Reading the interface of a nanobody against a dinitrogenase iron-molybdenum cofactor biosynthesis domain

This site mixes greasy side chains with acidic and basic ones, spread over helices, strands and loops. The problem for a binder is to cover the nonpolar patches without stranding charges or backbone groups that would otherwise bond to water. The target is a bacterial dinitrogenase iron-molybdenum cofactor biosynthesis domain-containing protein, and the binder is a nanobody. All structures and binding outcomes here are computed predictions, not measurements.

Target sequence: MSERRVRIVARDLFFRAKLEAIARAAGWTVSPSGPAAIAVVELAGKSSLELVAELAGSGVAVLAFGPHVEGELLRAARLRGAEVVPNSKVEARLKELLSEEQGTGRKL

Starting nanobody: QVQLVESGGGLVQPRGSLRLSCAASGFTSGFIQMSWYRQAPGKEREMVSTIFVGDGSTNYSDSVKGRFTISRDNAKNTVYLHMNSLKPEDTAVYYCNARGGSGNPWGQGTQVTVSS

The predicted pose of the binder on its target:
């Protein structure tokens, strides 16, 4: 059944608080673990890449974010099945993903 | 209710080409990605290709790299799989999948048969 649940995995407390607030404002349930339609993952090294692969492999839509200067880390996350954005764009992108469309409902 | 409808499958000779389409409708929230999967008789379903909606980046399985191309037409809410240089091993039911704010829907599948 459709679950409006987002999982947020971020070490940086400022990013975590902001992303959680965005999700709740959009009417989504935030959960630290368990089933979710979307997972938002801060990229910080090997363990974050392993988590991306695990989540994407289980059918979760993964949005990963990290410093724009970490090109290899960002690329590695994409290869593991995540959409990747720089830190500066993750808030706007999450808001876009969780927003409901007005009108016909025929947009991707 | 989100719907994904595949079309374009059929019977084709080896080295032939096909274009599959997946039309999406009924979604209220955006998708993060759209993917093609395939399942041959007696085998597990496998990923073929994925396109990420946000930045347009793509992934391909090793078995189809260089032969298949995934693309998207934003105006038509449709994702395509352009299949070239087809081989008997590509014979399968091809499924469209999406993931995002509207869940993780699947299409009903379209049969591709490559006769040897």
């Amino acid at each position: 059944m459709s679950e409006r649940r987002v999982r947020i995995v971020a070490r940086d407390l400022f990013f975590r608080a902001k992303l959680e607030a965005i999700a709740r404002a959009a009417g989504w349930t935030v959960s630290p673990s368990g089933p979710a339609a979307i997972a938002v993952v801060e990229l910080a090294g090997k363990s974050s890449l392993e988590l991306v692969a695990e989540l994407a492999g289980s059918g979760v839509a993964v949005l990963a974010f990290g410093p724009h200067v970490e090109g290899e880390l960002l690329r590695a996350a994409r290869l593991r099945g995540a959409e990747v954005v720089p830190n500066s764009k993750v808030e706007a992108r999450l808001k876009e993903l969780l927003s409901e469309e007005q009108g016909t409902g025929r947009k991707l | 209710q989100v719907q994904l409808v595949e079309s374009g499958g059929g019977l084709v000779q080896p080295r032939g080409s096909l274009r599959l389409s997946c039309a999406a409708s009924g979604f209220t929230s955006g998708f993060i990605q759209m993917s093609w999967y395939r399942q041959a008789p007696g085998k597990e379903r496998e990923m073929v290709s994925t396109i990420f909606v946000g930045d347009g980046s793509t992934n391909y399985s090793d078995s189809v790299k260089g032969r298949f191309t995934i693309s998207r037409d934003n105006a038509k809410n449709t994702v395509y799989l352009h299949m070239n240089s087809l081989k008997p091993e590509d014979t399968a039911v091809y499924y469209c999948n999406a993931r995002g704010g509207s869940g993780n829907p699947w299409g009903q599948g379209t049969q591709v048969t490559v006769s040897s």

Numbering runs sequentially along each chain, without an antibody scheme. Each mutation is made in the current lead, initially the starting nanobody, and judged against it.

1. The sequence containing F31V, in CDR1, is predicted to bind more tightly. Valine keeps phenylalanine's contact with target Leu108 and adds a backbone hydrogen bond to target Arg93. Binder Phe27 and Gly30 gain backbone bonds to target Arg106 and Leu97, although packing on target Lys107, Val62 and Leu63 is lost. The smaller side chain probably lets the loop settle closer. This mutant becomes the current lead.

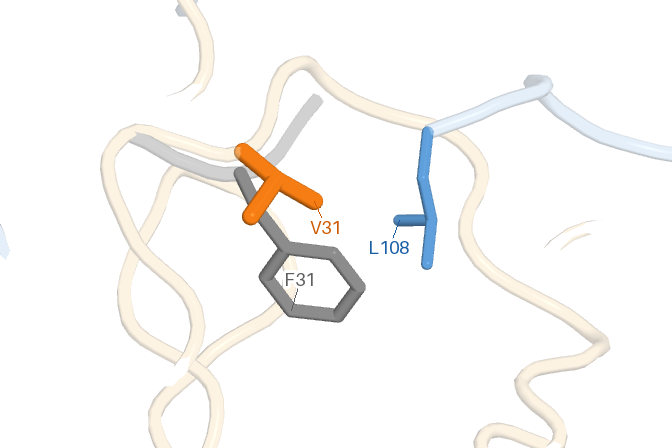
F31V beside target Leu108, with the old side chain gray, the new one orange and target residues blue. Throughout, dashed lines are the polar contacts of just the one model drawn; the text follows the consensus of the predictions, so the two can differ.

2. Carrying F27W, also in CDR1, the binder is predicted to bind worse than the current lead. Phe27 bonds backbone to backbone with target Arg106, whereas tryptophan holds no steady contact. Binder Thr28 and Asn77 lose their bonds to Arg106 too, so the larger ring may unsettle the target's tail.

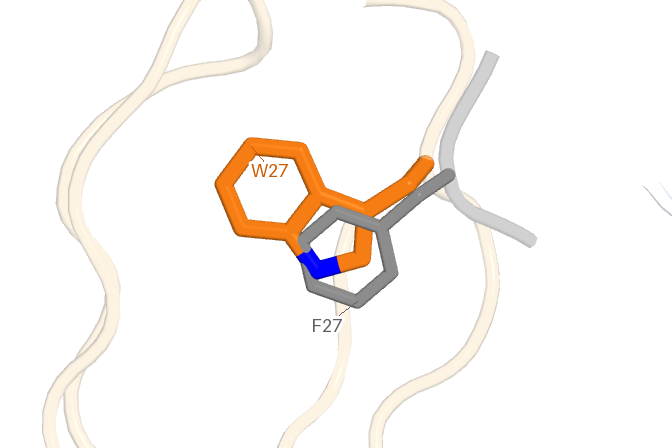
F27W, with no target residue near enough to draw.

3. Taken alone, the G100W mutant may well bind far less tightly. Gly100, in CDR3, only grazes target Ile38 and Ala61, and with tryptophan there the complex cannot be modelled reliably. Light contact need not mean spare room.

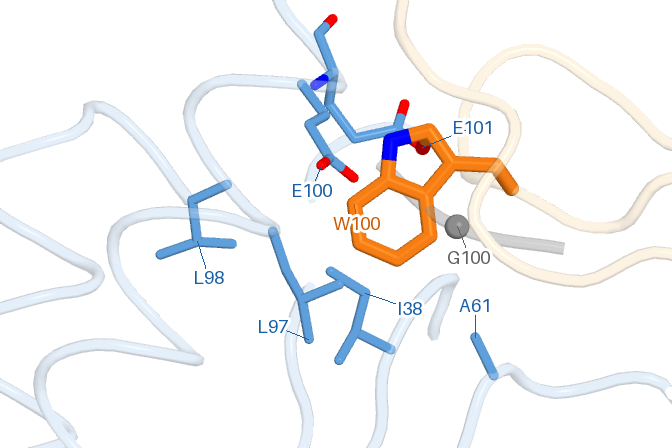
G100W with target Ile38, Ala61, Leu97 and Leu98.

4. Given R99F, the nanobody is expected to fall far short of the current lead. Arg99, in CDR3, hydrogen-bonds to the backbone of target Ala56, Gly59 and Val60 and lies against Gly59 and Ala61. Phenylalanine leaves the pose uncertain, plausibly because its ring cannot donate those bonds.

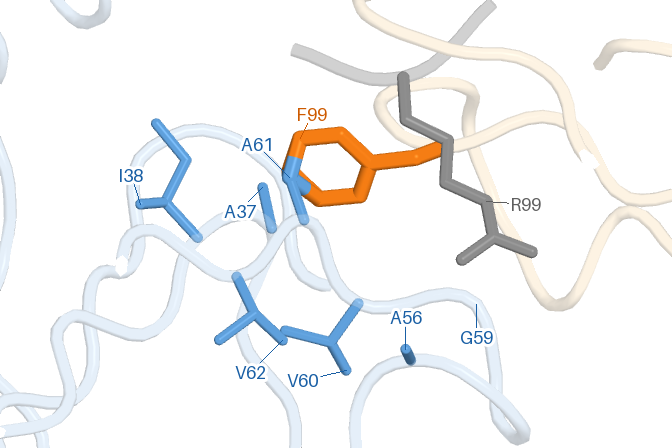
R99F with target Ala56, Gly59, Val60 and Ala61.

5. For the G54Y mutant, the modelled interface binds better. Gly54, in CDR2, merely brushes target Glu83 and Arg93. Tyrosine packs on both and on Val85, and makes a backbone hydrogen bond to Glu83. Binder Ile32 also gains contact with Glu83, while binder Ala24 leaves target Leu108. A flat ring likely suits the valine and the carbon stems of the charged residues. G54Y joins F31V in the current lead.

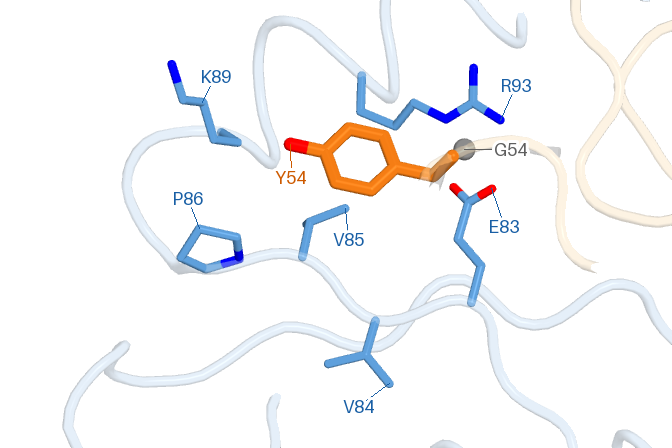
G54Y with target Glu83, Val85 and Arg93.

6. The sequence containing I32K is predicted to bind far more loosely. Ile32, in CDR1, rests on target Ala61, Glu83 and Leu97. Lysine instead touches target Ile38 and bonds to the Leu97 backbone, and the pose shifts. New contacts appear elsewhere, but binder Thr28, Ser29 and Gly30 lose their bonds to target Glu101, Ser99 and Leu97. A long, charged side chain seems a poor fit for this largely nonpolar spot.

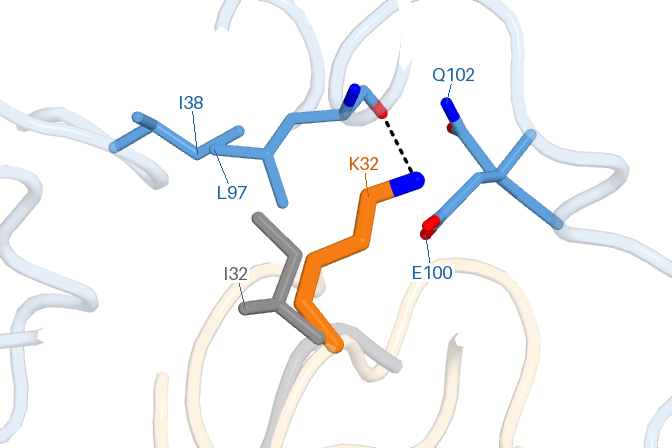
I32K with target Ile38 and Leu97, the old binder laid onto the new pose.

7. With T28R in CDR1, the binder is predicted to bind about like the current lead. Both residues bond backbone to backbone with target Glu101. The mutant adds a backbone bond to target Arg106 and restores binder Ala24 against target Leu108, without evident benefit. The position apparently works through its main chain, and threonine stays.

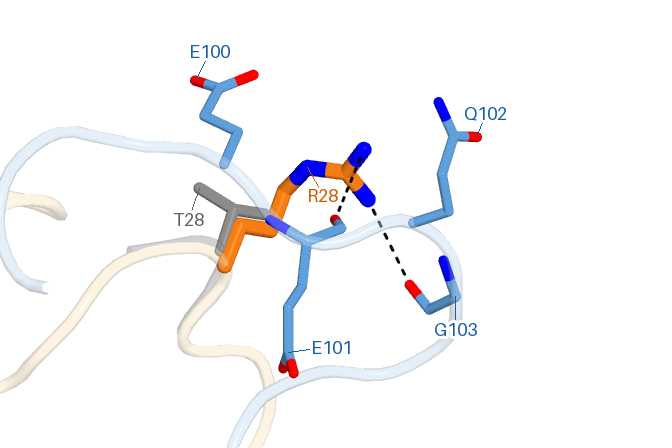
T28R with target Glu100, Glu101 and Gln102.

8. On its own, F52N may well weaken binding severely. Phe52, in CDR2, lies across target Gly81, Ala82 and Glu83, and asparagine yields no dependable pose. Glycine and alanine leave a shallow surface that a broad ring probably covers better than a small amide.

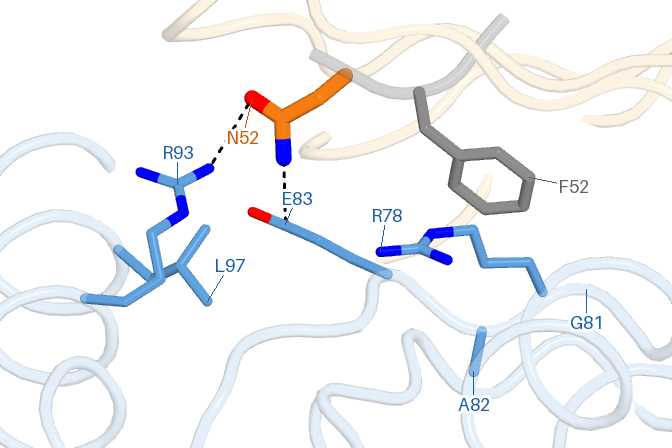
F52N with target Gly81, Ala82 and Glu83.

9. Given N59G, binding is expected to fall well below that of the current lead. Asn59, in CDR2, hydrogen-bonds to the backbone of target Arg78, while glycine makes no lasting contact. Binder Ala24 regains target Leu108, to little avail. The missing amide is the likely cause, though glycine could also loosen the nanobody's backbone.

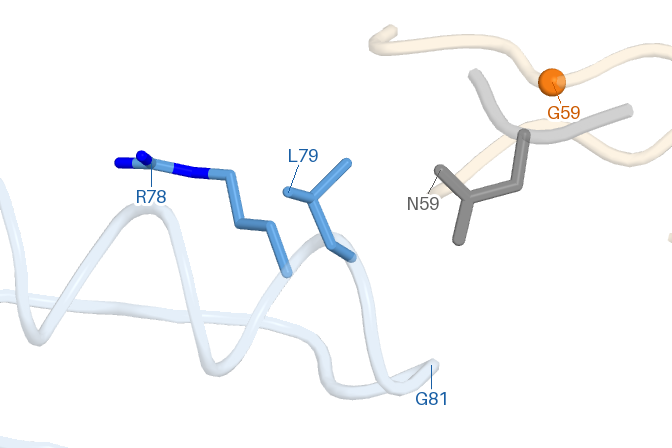
N59G with target Arg78, Leu79 and Gly81.

10. For the Y54Q mutant, the computed interface binds worse. Glutamine still packs on target Glu83 and Arg93 and adds a hydrogen bond to Arg93, but gives up tyrosine's Val85 contact and backbone bond to Glu83. The new polar bond apparently cannot replace the ring's coverage.

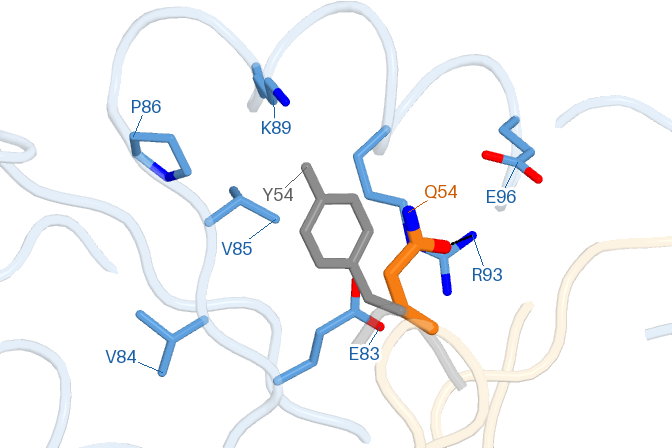
Y54Q with target Glu83, Val85 and Arg93.

11. The sequence containing Y54R is predicted to bind much more loosely. Tyrosine's contacts give way to a positive charge close to target Arg93, and the pose shifts. Binder Asn104 and Trp106 come to rest on target Gly59, but the CDR1 bonds to target Leu97, Ser99 and Glu101 break. Repulsion probably compounds the loss of the ring.

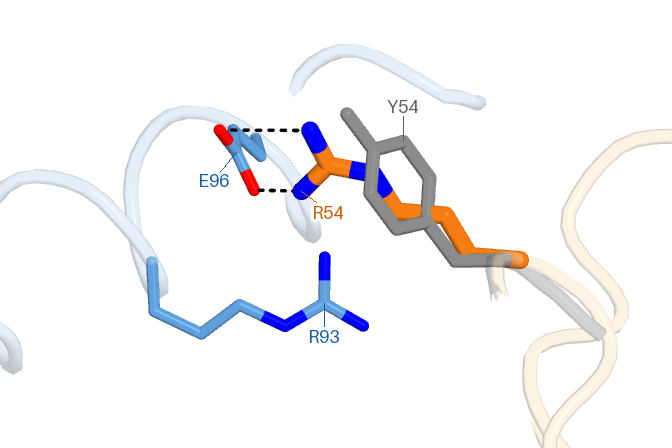
Y54R with target Arg93 and Glu96, the old binder laid onto the new pose.

12. Carrying G101Q, the binder is predicted to bind far worse. Gly101, in CDR3, skims target Trp28, Ile38 and Leu97, and glutamine leaves no trustworthy complex. There may be no room for a side chain, or the loop may need glycine's backbone freedom.

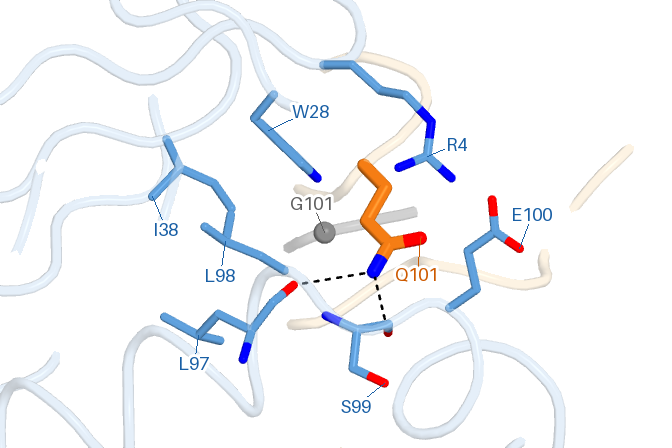
G101Q with target Trp28, Ile38 and Leu97.

13. By itself, the G100K mutant may well bind much less tightly. Lysine replaces glycine's slight touch on target Ile38 and Ala61, and the pose becomes uncertain. Since flexible lysine fares like rigid tryptophan, size or loop shape seems a likelier cause than charge alone.

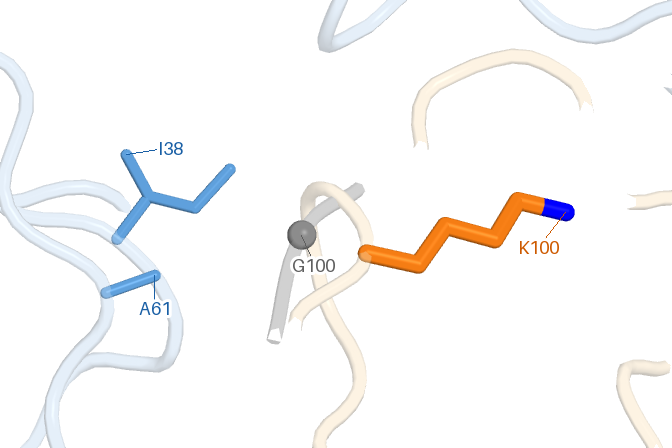
G100K with target Ile38 and Ala61, the mutant laid onto the earlier design's pose.

14. Given R99L, the nanobody is expected to trail the current lead by a wide margin. Leucine might mimic arginine's greasy stem against target Gly59, Val60 and Ala61, but it offers no donor to the target backbone. No reliable pose emerges, which again points to arginine's hydrogen bonds.

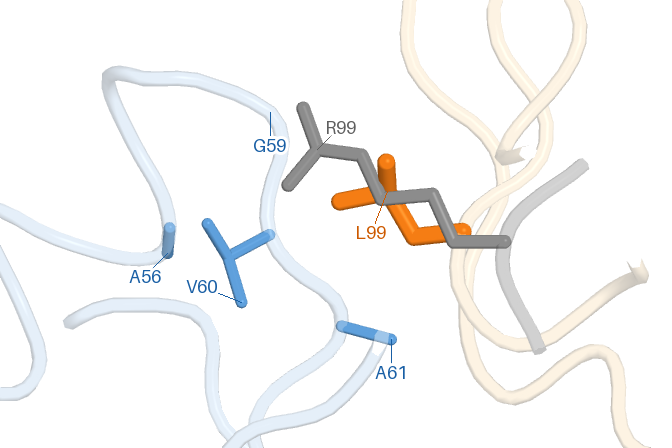
R99L with target Ala56, Gly59, Val60 and Ala61.

15. For the T58I mutant, the interface is predicted to bind better. Neither threonine nor isoleucine at this CDR2 position steadily touches the target, and the only gain is framework Asn77 packing on target Leu108. The contacts do not really explain the result, so the effect may be indirect. T58I is carried into the current lead.

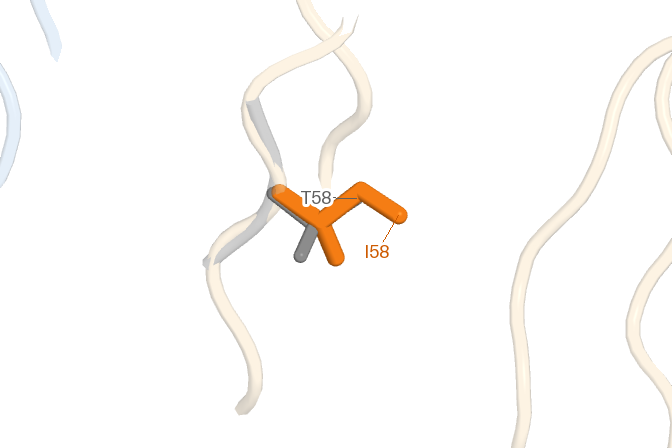
T58I, with no target residue close enough to show.

16. The sequence containing I32F is predicted to bind far more weakly. Phenylalanine keeps target Ala61 and Leu97, drops Glu83 and reaches Ile38, Val62 and Leu63. Meanwhile binder Phe27 loses target Leu108, and binder Tyr54 loses its backbone bond to Glu83. Together with I32K, this suggests that isoleucine's compact shape matters, and that extra packing here can cost contacts elsewhere.

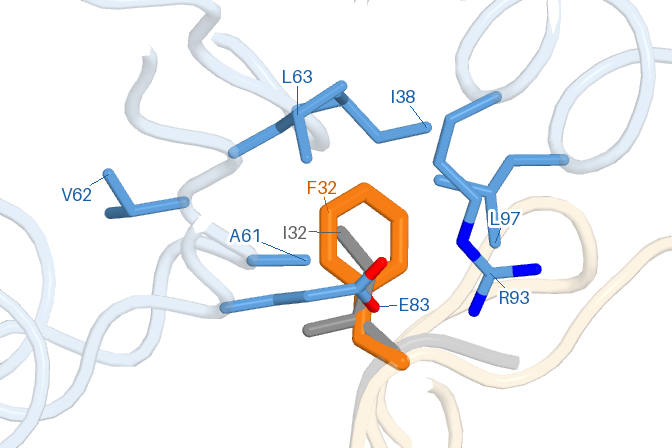
I32F with target Ile38, Ala61, Leu63, Glu83 and Leu97.

17. With R99W, the binder is predicted to bind much worse than the current lead. Arg99 here bonds to the backbone of target Ala56 and Val60, and the tryptophan mutant cannot be placed with confidence. Indole has an NH donor, but presumably lacks guanidinium's reach and ability to serve several carbonyls.

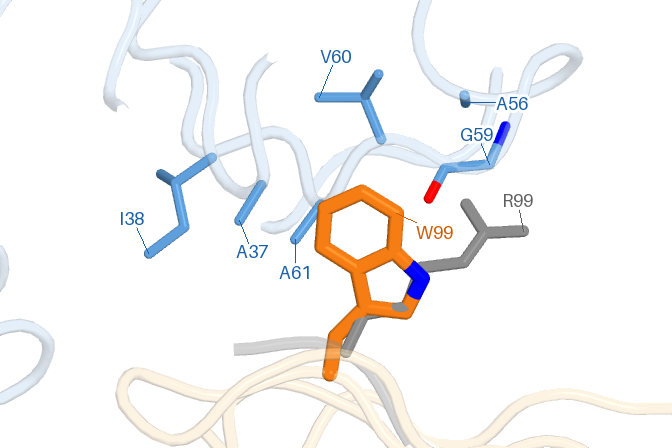
R99W with target Ala56, Gly59, Val60 and Ala61, the mutant laid onto the earlier design's pose.

18. Taken alone, F52A may well loosen binding greatly. Alanine removes the ring covering target Gly81, Ala82 and Glu83, and no convincing pose remains. A small nonpolar residue fares like a small polar one, suggesting that surface area is what counts.

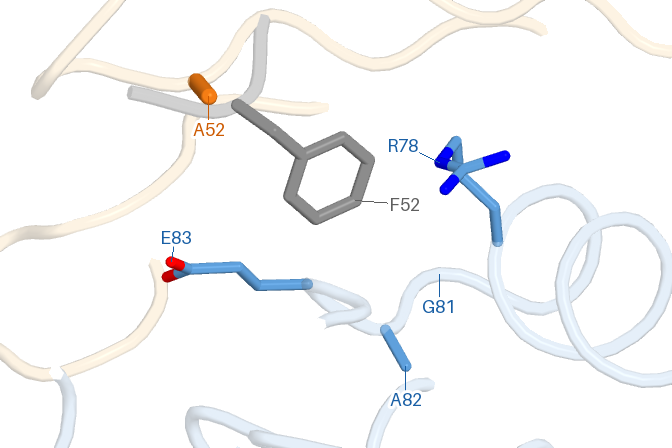
F52A with target Gly81, Ala82 and Glu83.

19. Given G101M, the nanobody is expected to fall far behind the current lead. Methionine's chemistry would suit target Trp28, Ile38 and Leu97, which glycine only brushes, yet the pose is again unresolved. With glutamine faring likewise, space or backbone geometry is the probable limit.

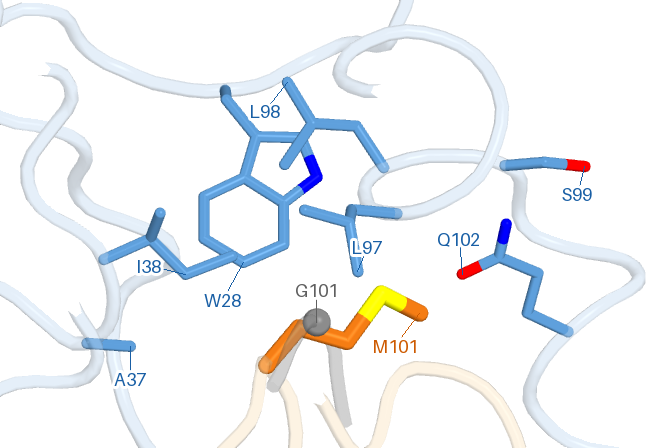
G101M with target Trp28, Ile38 and Leu97.

The best design overall combines F31V, G54Y and T58I. It is predicted to bind far better than the starting nanobody, with a confidently modelled interface.

Final nanobody: QVQLVESGGGLVQPRGSLRLSCAASGFTSGVIQMSWYRQAPGKEREMVSTIFVYDGSINYSDSVKGRFTISRDNAKNTVYLHMNSLKPEDTAVYYCNARGGSGNPWGQGTQVTVSS

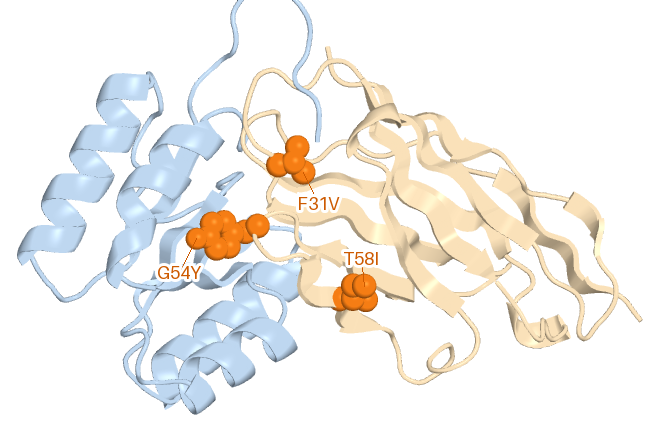
The whole final complex, target pale blue and binder pale orange, with side chains that differ from the start as orange spheres.

The predictions favor a binder that satisfies the target's exposed backbone. That means arginine at binder position 99 for target Ala56 and Val60, asparagine at 59 for target Arg78, and an undisturbed CDR1 running along target Leu97, Ser99, Glu101 and Arg106. In that loop they prefer phenylalanine to tryptophan at 27, valine to phenylalanine at 31 and compact isoleucine at 32, while 28 accepts threonine or arginine.

In CDR2 they favor aromatic cover, with Phe52 over target Gly81 to Glu83 and Tyr54 over target Glu83, Val85 and Arg93, plus Ile58 for reasons that remain unclear. Binder Asp55 pairs with target Arg78 and binder Asn77 holds the target's tail, though neither is tested by mutation. The changes to avoid are positive charge at 54, longer or bulkier residues at 32, small ones at 52, hydrophobic replacements for Arg99, and large side chains in place of Gly100 or Gly101.